Student: The target is a WXG100 family type VII secretion target protein from Thermomonosporaceae, with this sequence: MGALPPPPSSVPLPFDGAAAATLPPGQSPNPAYRQLYQAYQSAYGSIDELRRALDSPVKTLNGTDAWLGPEARQWGDQLEDGRRRLRSAADRILWDIYTALSATDRVVGIAG

The starting design is a minibinder of 71 residues: QSPQGIIEDLKARRRADLAVVRGIVAEVSASRDAFPEKHKDNDGVDDMKAAFAEFDRVTSSGITKLAALTD

A model of the two together, with the target as the first chain:
Amino acid sequence: MGALPPPPSSVPLPFDGAAAATLPPGQSPNPAYRQLYQAYQSAYGSIDELRRALDSPVKTLNGTDAWLGPEARQWGDQLEDGRRRLRSAADRILWDIYTALSATDRVVGIAG
Amino acid sequence: QSPQGIIEDLKARRRADLAVVRGIVAEVSASRDAFPEKHKDNDGVDDMKAAFAEFDRVTSSGITKLAALTD
């Protein structure tokens, strides 16, 4: 999980409102795609706080001479490990939604 | 195959991931409480308290927003 999935602006929009009226006969918007896109959009906008939550404590610990010595280094290692694990969990939330969204058709056939 | 089944599976995975997030936050918070107490006379204590106030605020906000999505 080195990279984030594409932002919502790069993912095809659901067919809602007036856009749904442009679909050919025999097709309608897939409500599951709309739900997943909305969840992705909301999660993408919210996840950055979690991904960066330990940036300030880590910067504070590393960016001053106030916190030196082996106990401070051990605490720094614990914070860096926590930051890595928190970012990984946040990224997994986004990737799970994106993967489900990417596997879901934007439209469904009326004939099945 | 069911779109509703996919969404419910996703919600379950997100609840599990949020539990992991909450566990990490609790672990970091306990470490923060234990370490600064031992070093309360450190010149950096006030800056570290401010940094962890930010940590508390953003994790609470982020968890709340993402928990709303699992309902």

What does the site look like?

Tutor: All structures here are computed, and so is every verdict on whether binding rises, falls or holds; nothing is measured. The binder lays two helices along a long, mostly helical face of the target. That face offers nonpolar side chains such as Leu50, Leu54, Ile93 and Ile97, bordered by charged ones such as Glu49, Arg85, Arg92 and Asp96. At one end, where the binder turns from its first helix into its second, it meets target Trp67 and Trp75.

Student: The first trial changes binder alanine 51 to methionine. How does it fare?

Tutor: It scores below the starting design, which stays the best design so far. Ala51, in the second helix, rests against target Ser56 and Pro57, whereas methionine meets Pro57 and Thr60. Farther along, binder Ser61 loses its hydrogen bond to target Glu49. The longer side chain may nudge the helix, at a cost that some new packing elsewhere does not repay.

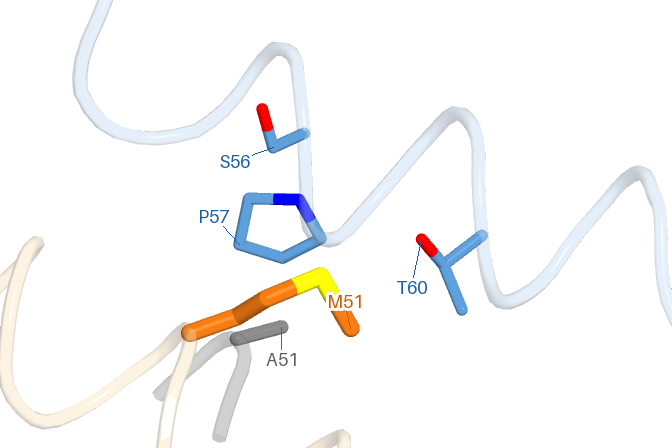
Binder alanine 51 to methionine beside target Ser56, Pro57 and Thr60, with the old side chain gray, the new one orange and target residues blue. Each close-up shows one of several predicted models, with close polar atoms joined by dashes; the discussion ignores those that don't recur across predictions.

Student: What about valine 28 to isoleucine, in the binder's first helix?

Tutor: That ranks far lower and is dropped. Valine sits against target Leu54, but isoleucine only grazes target Gln78 and Gly82. The binder shifts, and its Asp17 loses a salt bridge to target Arg92. Isoleucine's particular shape may fit poorly here, so even a conservative replacement can have distant effects.

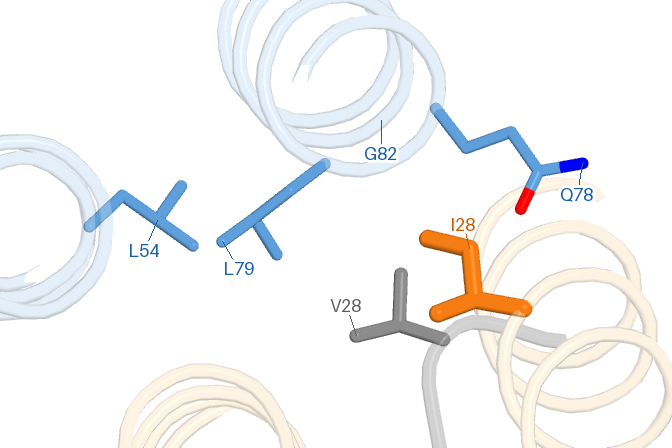
Binder valine 28 to isoleucine, with target Leu54, Gln78, Leu79 and Gly82.

Student: And binder histidine 39 to tyrosine?

Tutor: It is predicted to be tolerated, without a gain, so histidine stays. At the end of the first helix, either ring lies against target Trp67 and forms a hydrogen bond with target Glu71. They appear to do the same job.

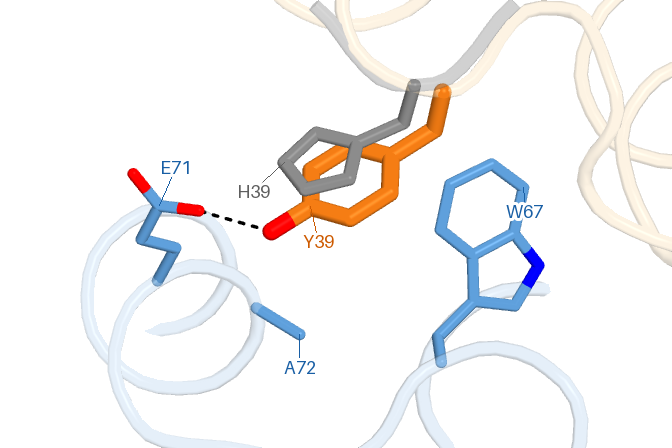
Binder histidine 39 to tyrosine, near target Trp67 and Glu71.

Student: Suppose that histidine 39 goes to asparagine, together with binder aspartate 47 to glutamate.

Tutor: The pair scores about level with the start and is not kept. Asparagine still touches target Trp67 but lacks the hydrogen bond to target Glu71, which also loses its salt bridge with binder Lys38. In the second helix, the longer glutamate reaches target Thr60 more fully. These changes may cancel, or each may matter little.

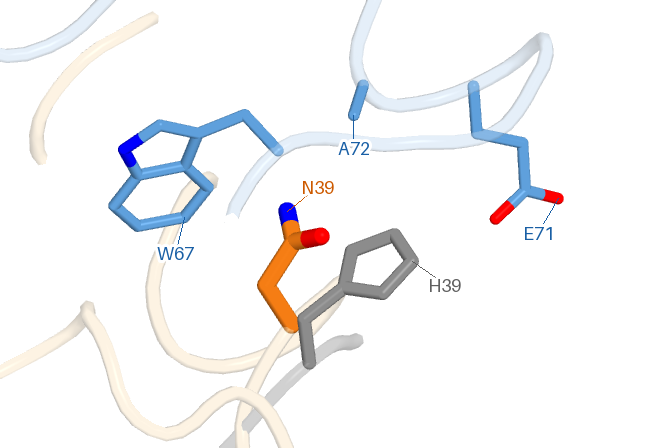
Binder histidine 39 to asparagine, with target Trp67, Glu71 and Ala72.

Student: What happens with binder valine 20 to lysine plus valine 28 to aspartate?

Tutor: The predicted effect is negative, so both valines remain. Val20, in the first helix, hardly reaches the target, while lysine brings a positive charge close to target Arg92. Asp28 still meets target Leu54, but sets a carboxylate against a nonpolar side chain. Repulsion and the cost of shielding a charge from water are both plausible causes, and this trial cannot separate them.

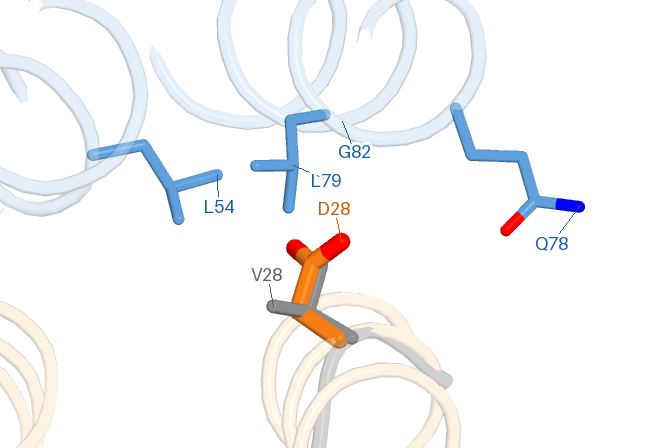
Binder valine 28 to aspartate, beside target Leu54 and Leu79.

Student: How does binder aspartate 17 to glutamine compare?

Tutor: It ranks about the same, and aspartate stays. Both side chains extend from the first helix onto target Arg92 and Ile93. Neutral glutamine gives up the salt bridge to Arg92 but also removes a negative charge near target Asp96, which may be an even trade.

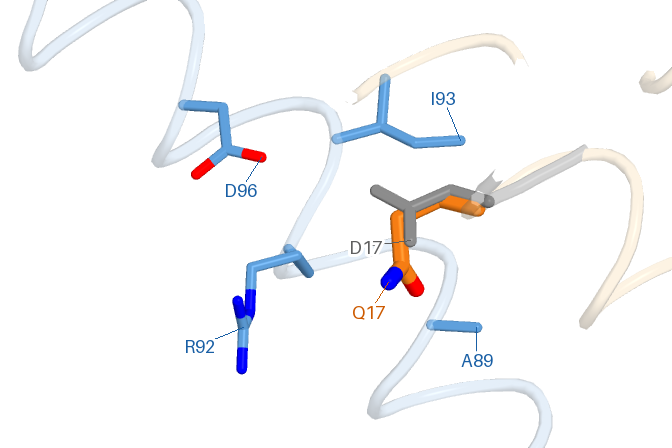
Binder aspartate 17 to glutamine, with target Arg92, Ile93 and Asp96.

Student: And leucine 10 to arginine, earlier in that helix?

Tutor: The predicted effect is neutral, so it is not adopted. Leucine lies against target Asp96 and Ile97, while arginine reaches target Ala100 instead, forming no salt bridge with Asp96. Contacts elsewhere are both gained and lost. A nearby opposite charge does not guarantee a pairing.

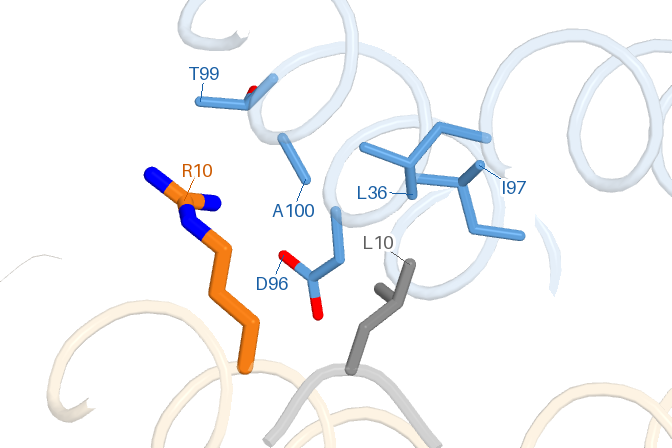
Binder leucine 10 to arginine, near target Asp96, Ile97 and Ala100.

Student: What does phenylalanine 52 to methionine do in the binder's second helix?

Tutor: It scores on a par with the start, and phenylalanine is retained. Methionine keeps the contacts with target Pro57 and Trp75 but loses Leu79. A flexible nonpolar side chain seems able to stand in for the ring.

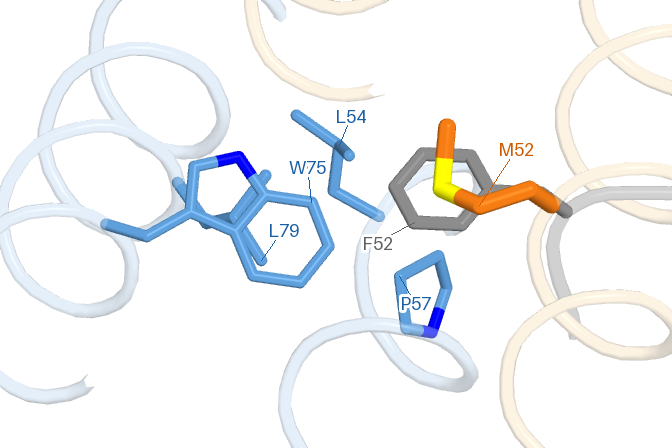
Binder phenylalanine 52 to methionine, among target Pro57, Trp75 and Leu79.

Student: Farther along that helix, what about valine 58 to leucine?

Tutor: It scores above the start and becomes the best design so far. Valine touches target Ala53, while leucine spans both Ala53 and Glu49. Its extra reach probably covers more surface, perhaps including the nonpolar stem of the glutamate. Distant contacts also rearrange, with binder Arg13 losing its salt bridge to target Asp96, so the cause may not be wholly local.

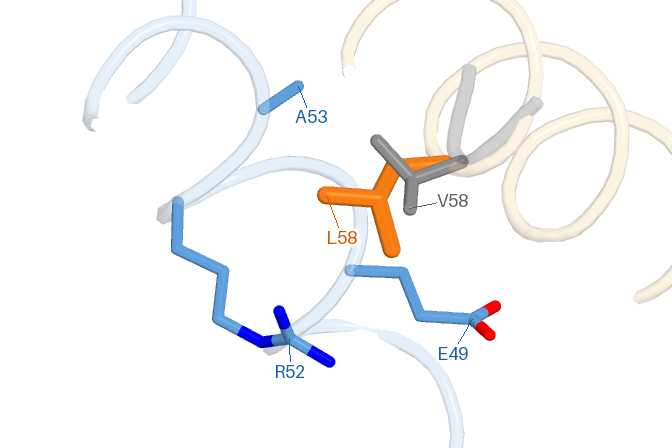
Binder valine 58 to leucine, with target Glu49, Arg52 and Ala53.

Student: With Leu58 carried forward, how does binder phenylalanine 35 to asparagine do?

Tutor: It is predicted to be severely damaging and is rejected. Late in the first helix, the phenylalanine ring nestles among target Trp67, Glu71, Ala72 and Trp75. The variant cannot be placed reliably on the target, so its contacts are unknown. A small polar amide probably cannot replace a ring that anchors this aromatic patch.

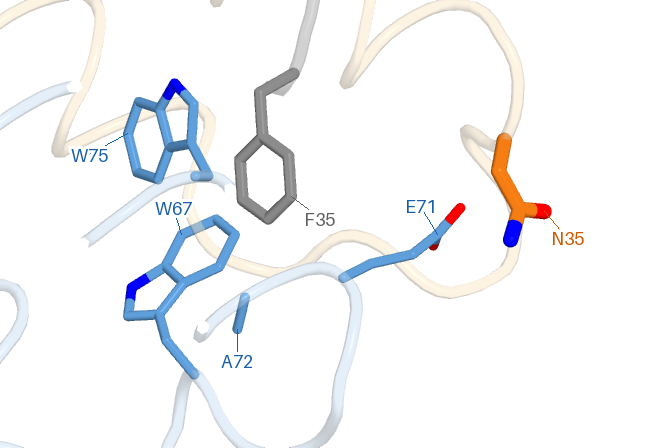
Binder phenylalanine 35 to asparagine, overlaid on the earlier design's pose, with target Trp67, Glu71, Ala72 and Trp75.

Student: What about methionine 48 to isoleucine with phenylalanine 55 to asparagine, both in the binder's second helix?

Tutor: That variant ranks lower, and neither replacement is kept. Isoleucine meets the same target residues as methionine, including Leu61, Trp67 and Trp75. Phe55 covers target Ala53 and Leu54, whereas asparagine touches Leu54 and Pro57 and hydrogen bonds to the Leu54 backbone. Branching at 48 or polarity at 55 could be responsible, but the contacts do not settle it.

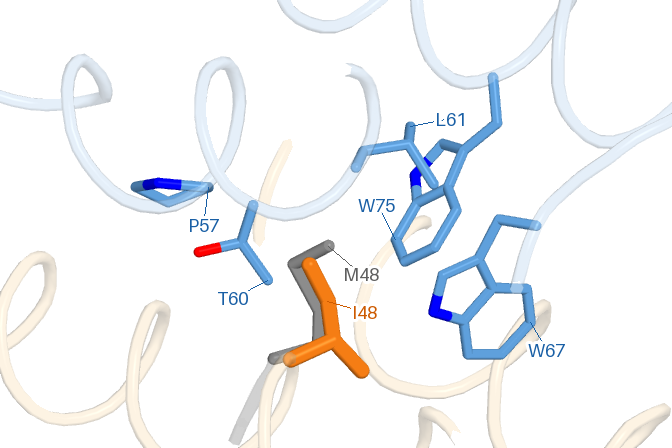
Binder methionine 48 to isoleucine, among target Pro57, Thr60, Leu61, Trp67 and Trp75.

Student: And binder alanine 51 to serine?

Tutor: The ranking is essentially unchanged, so alanine stays. Serine is nearly as small and rests on the same target residues, Ser56 and Pro57. Its hydroxyl finds no hydrogen bond across the interface.

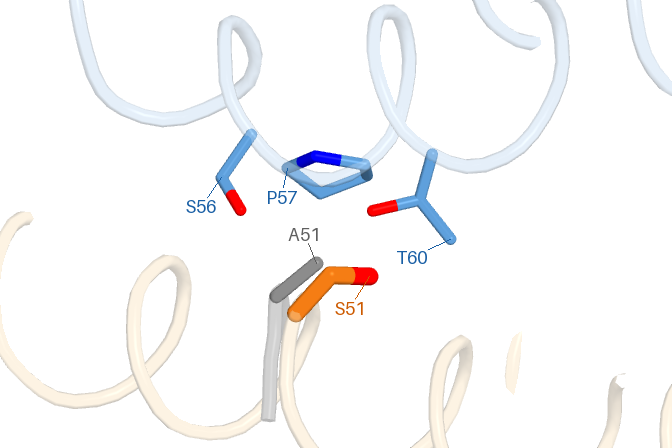
Binder alanine 51 to serine, beside target Ser56 and Pro57.

Student: What does binder histidine 39 to asparagine do alone?

Tutor: It is predicted to be tolerated, though it is not carried forward. Again the contact with target Trp67 survives and the hydrogen bond to target Glu71 disappears. With no second replacement to compensate, this suggests that the bond contributes little.

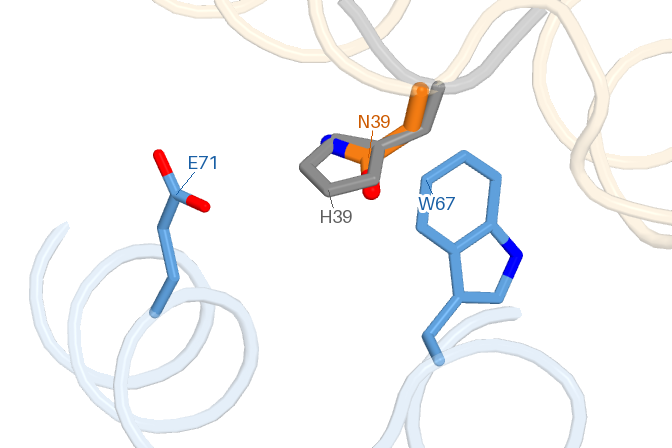
Binder histidine 39 to asparagine, next to target Trp67 and Glu71.

Student: How about proline 36 to leucine, near the end of the binder's first helix?

Tutor: The predicted effect is positive, making this the best design so far. In the preceding design proline has no consistent contact with the target, while leucine settles against target Trp67. Covering more of that ring may help. Leucine also suits a helix better, since proline lacks a backbone amide hydrogen, and either effect could contribute.

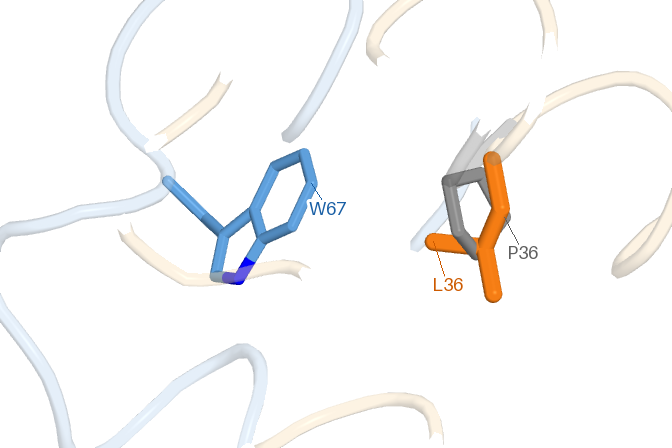
Binder proline 36 to leucine, with target Trp67.

Student: On top of Leu36 and Leu58, what comes of binder arginine 14 to leucine and aspartate 43 to lysine?

Tutor: Together they are predicted to be advantageous, and both join the best design so far. Arg14, in the first helix, only brushes target Ala39, Ile93 and Ile97, while leucine packs against both isoleucines. In the binder's loop, Asp43 has no lasting partner, but lysine forms a salt bridge with target Asp65 and touches Ala66. Both replacements match the local chemistry, and neither can be credited alone.

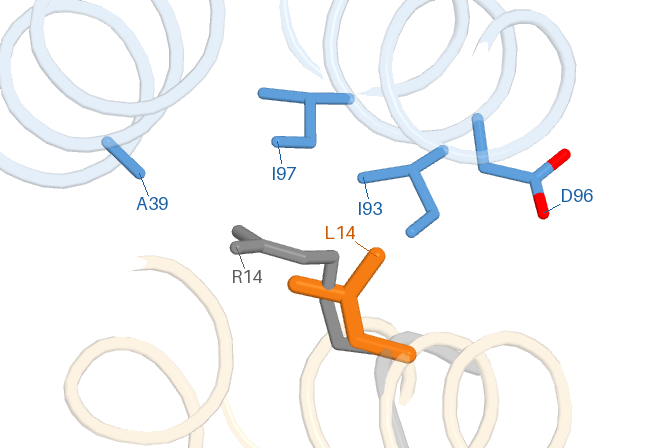
Binder arginine 14 to leucine, near target Ala39, Ile93 and Ile97.

Student: What about binder valine 28 to tyrosine with aspartate 47 to serine?

Tutor: They score about level with the best design so far and are left out. Tyrosine trades valine's contact with target Leu54 for target Gln78, Leu79 and Gly82, and hydrogen bonds to Arg85 and the backbones of Gln78 and Gly82. Serine, like aspartate, scarcely reaches target Thr60. More contacts need not mean a higher rank. Since tyrosine is accommodated here, size alone is unlikely to explain the isoleucine result.

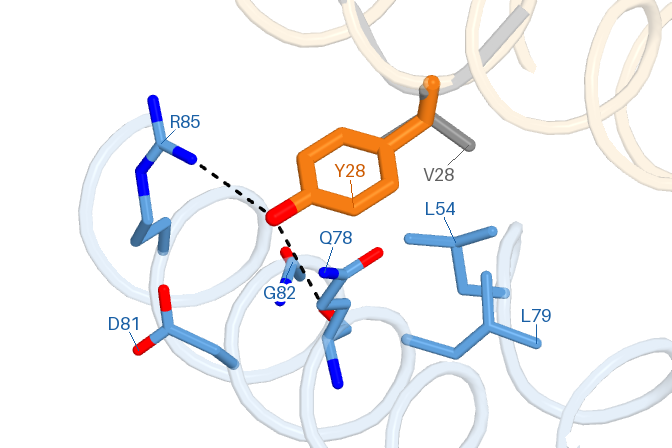
Binder valine 28 to tyrosine, with target Leu54, Gln78, Gly82 and Arg85.

Student: How does binder alanine 51 to methionine fare in the present design?

Tutor: This time the predicted effect is neutral, and alanine remains. Methionine reaches target Thr60 while keeping both Ser56 and Pro57, and binder Ser61 loses no hydrogen bond. The cost of a replacement apparently depends on the rest of the design.

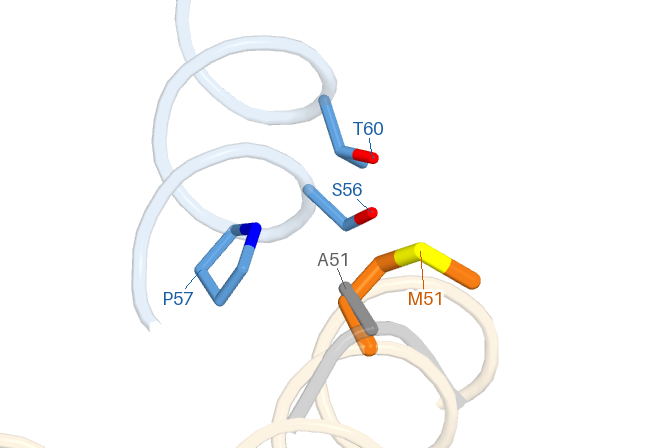
Binder alanine 51 to methionine, near target Ser56, Pro57 and Thr60.

Student: And proline 3 to serine, at the start of the binder's first helix?

Tutor: It ranks about equally and is not taken up. Both residues only skim target Asn30 and Ala32, so this position probably lies too near the edge to matter much.

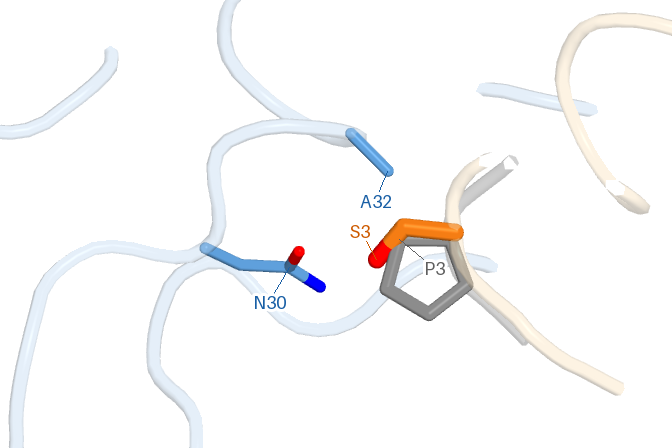
Binder proline 3 to serine, beside target Asn30 and Ala32.

Student: What happens with binder asparagine 42 to methionine and phenylalanine 55 to alanine?

Tutor: The pair is predicted to be tolerated, but brings no gain and is not kept. In the loop, methionine preserves the contact with target Trp67 but loses asparagine's hydrogen bond to the backbone of target Ala66. Alanine gives up the ring's contacts with target Ala53 and Leu54 and touches Pro57. The ring seems dispensable in this combination, although methionine could be masking a loss.

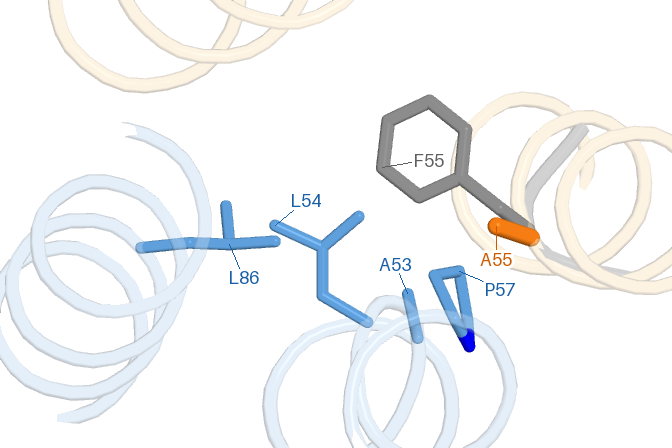
Binder phenylalanine 55 to alanine, with target Ala53, Leu54 and Pro57.

Student: Which design comes out best overall?

Tutor: The one combining arginine 14 to leucine, proline 36 to leucine, aspartate 43 to lysine and valine 58 to leucine. It ranks far higher than the start, and its interface is predicted with confidence.

Its sequence is: QSPQGIIEDLKARLRADLAVVRGIVAEVSASRDAFLEKHKDNKGVDDMKAAFAEFDRLTSSGITKLAALTD

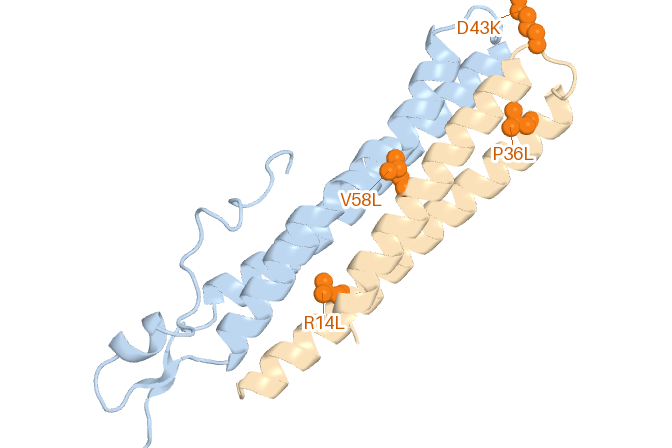
The whole final complex, with the target pale blue, the binder pale orange and side chains that differ from the start as orange spheres.

Student: So what does this target want from a binder?

Tutor: The predictions favor nonpolar coverage along the whole site. Around target Trp67 and Trp75, that means an aromatic ring at binder position 35, supported by Leu36, Met48 and either phenylalanine or methionine at 52. Along the helices, they favor binder Val28 against target Leu54, and binder Leu58 over target Glu49 and Ala53. They also favor, as a pair, binder Leu14 against target Ile93 and Ile97 and binder Lys43 opposite target Asp65.

Binder positions 3, 10, 17, 39 and 47 accept the replacements tried, and a small residue is the safer choice at 51. The predictions argue most strongly against asparagine at 35 and isoleucine at 28. They also disfavor two combinations: lysine at 20 with aspartate at 28, which puts charges beside a like charge and a nonpolar patch, and isoleucine at 48 with asparagine at 55. Across these trials, well-placed nonpolar side chains appear to do more for predicted binding than added hydrogen bonds.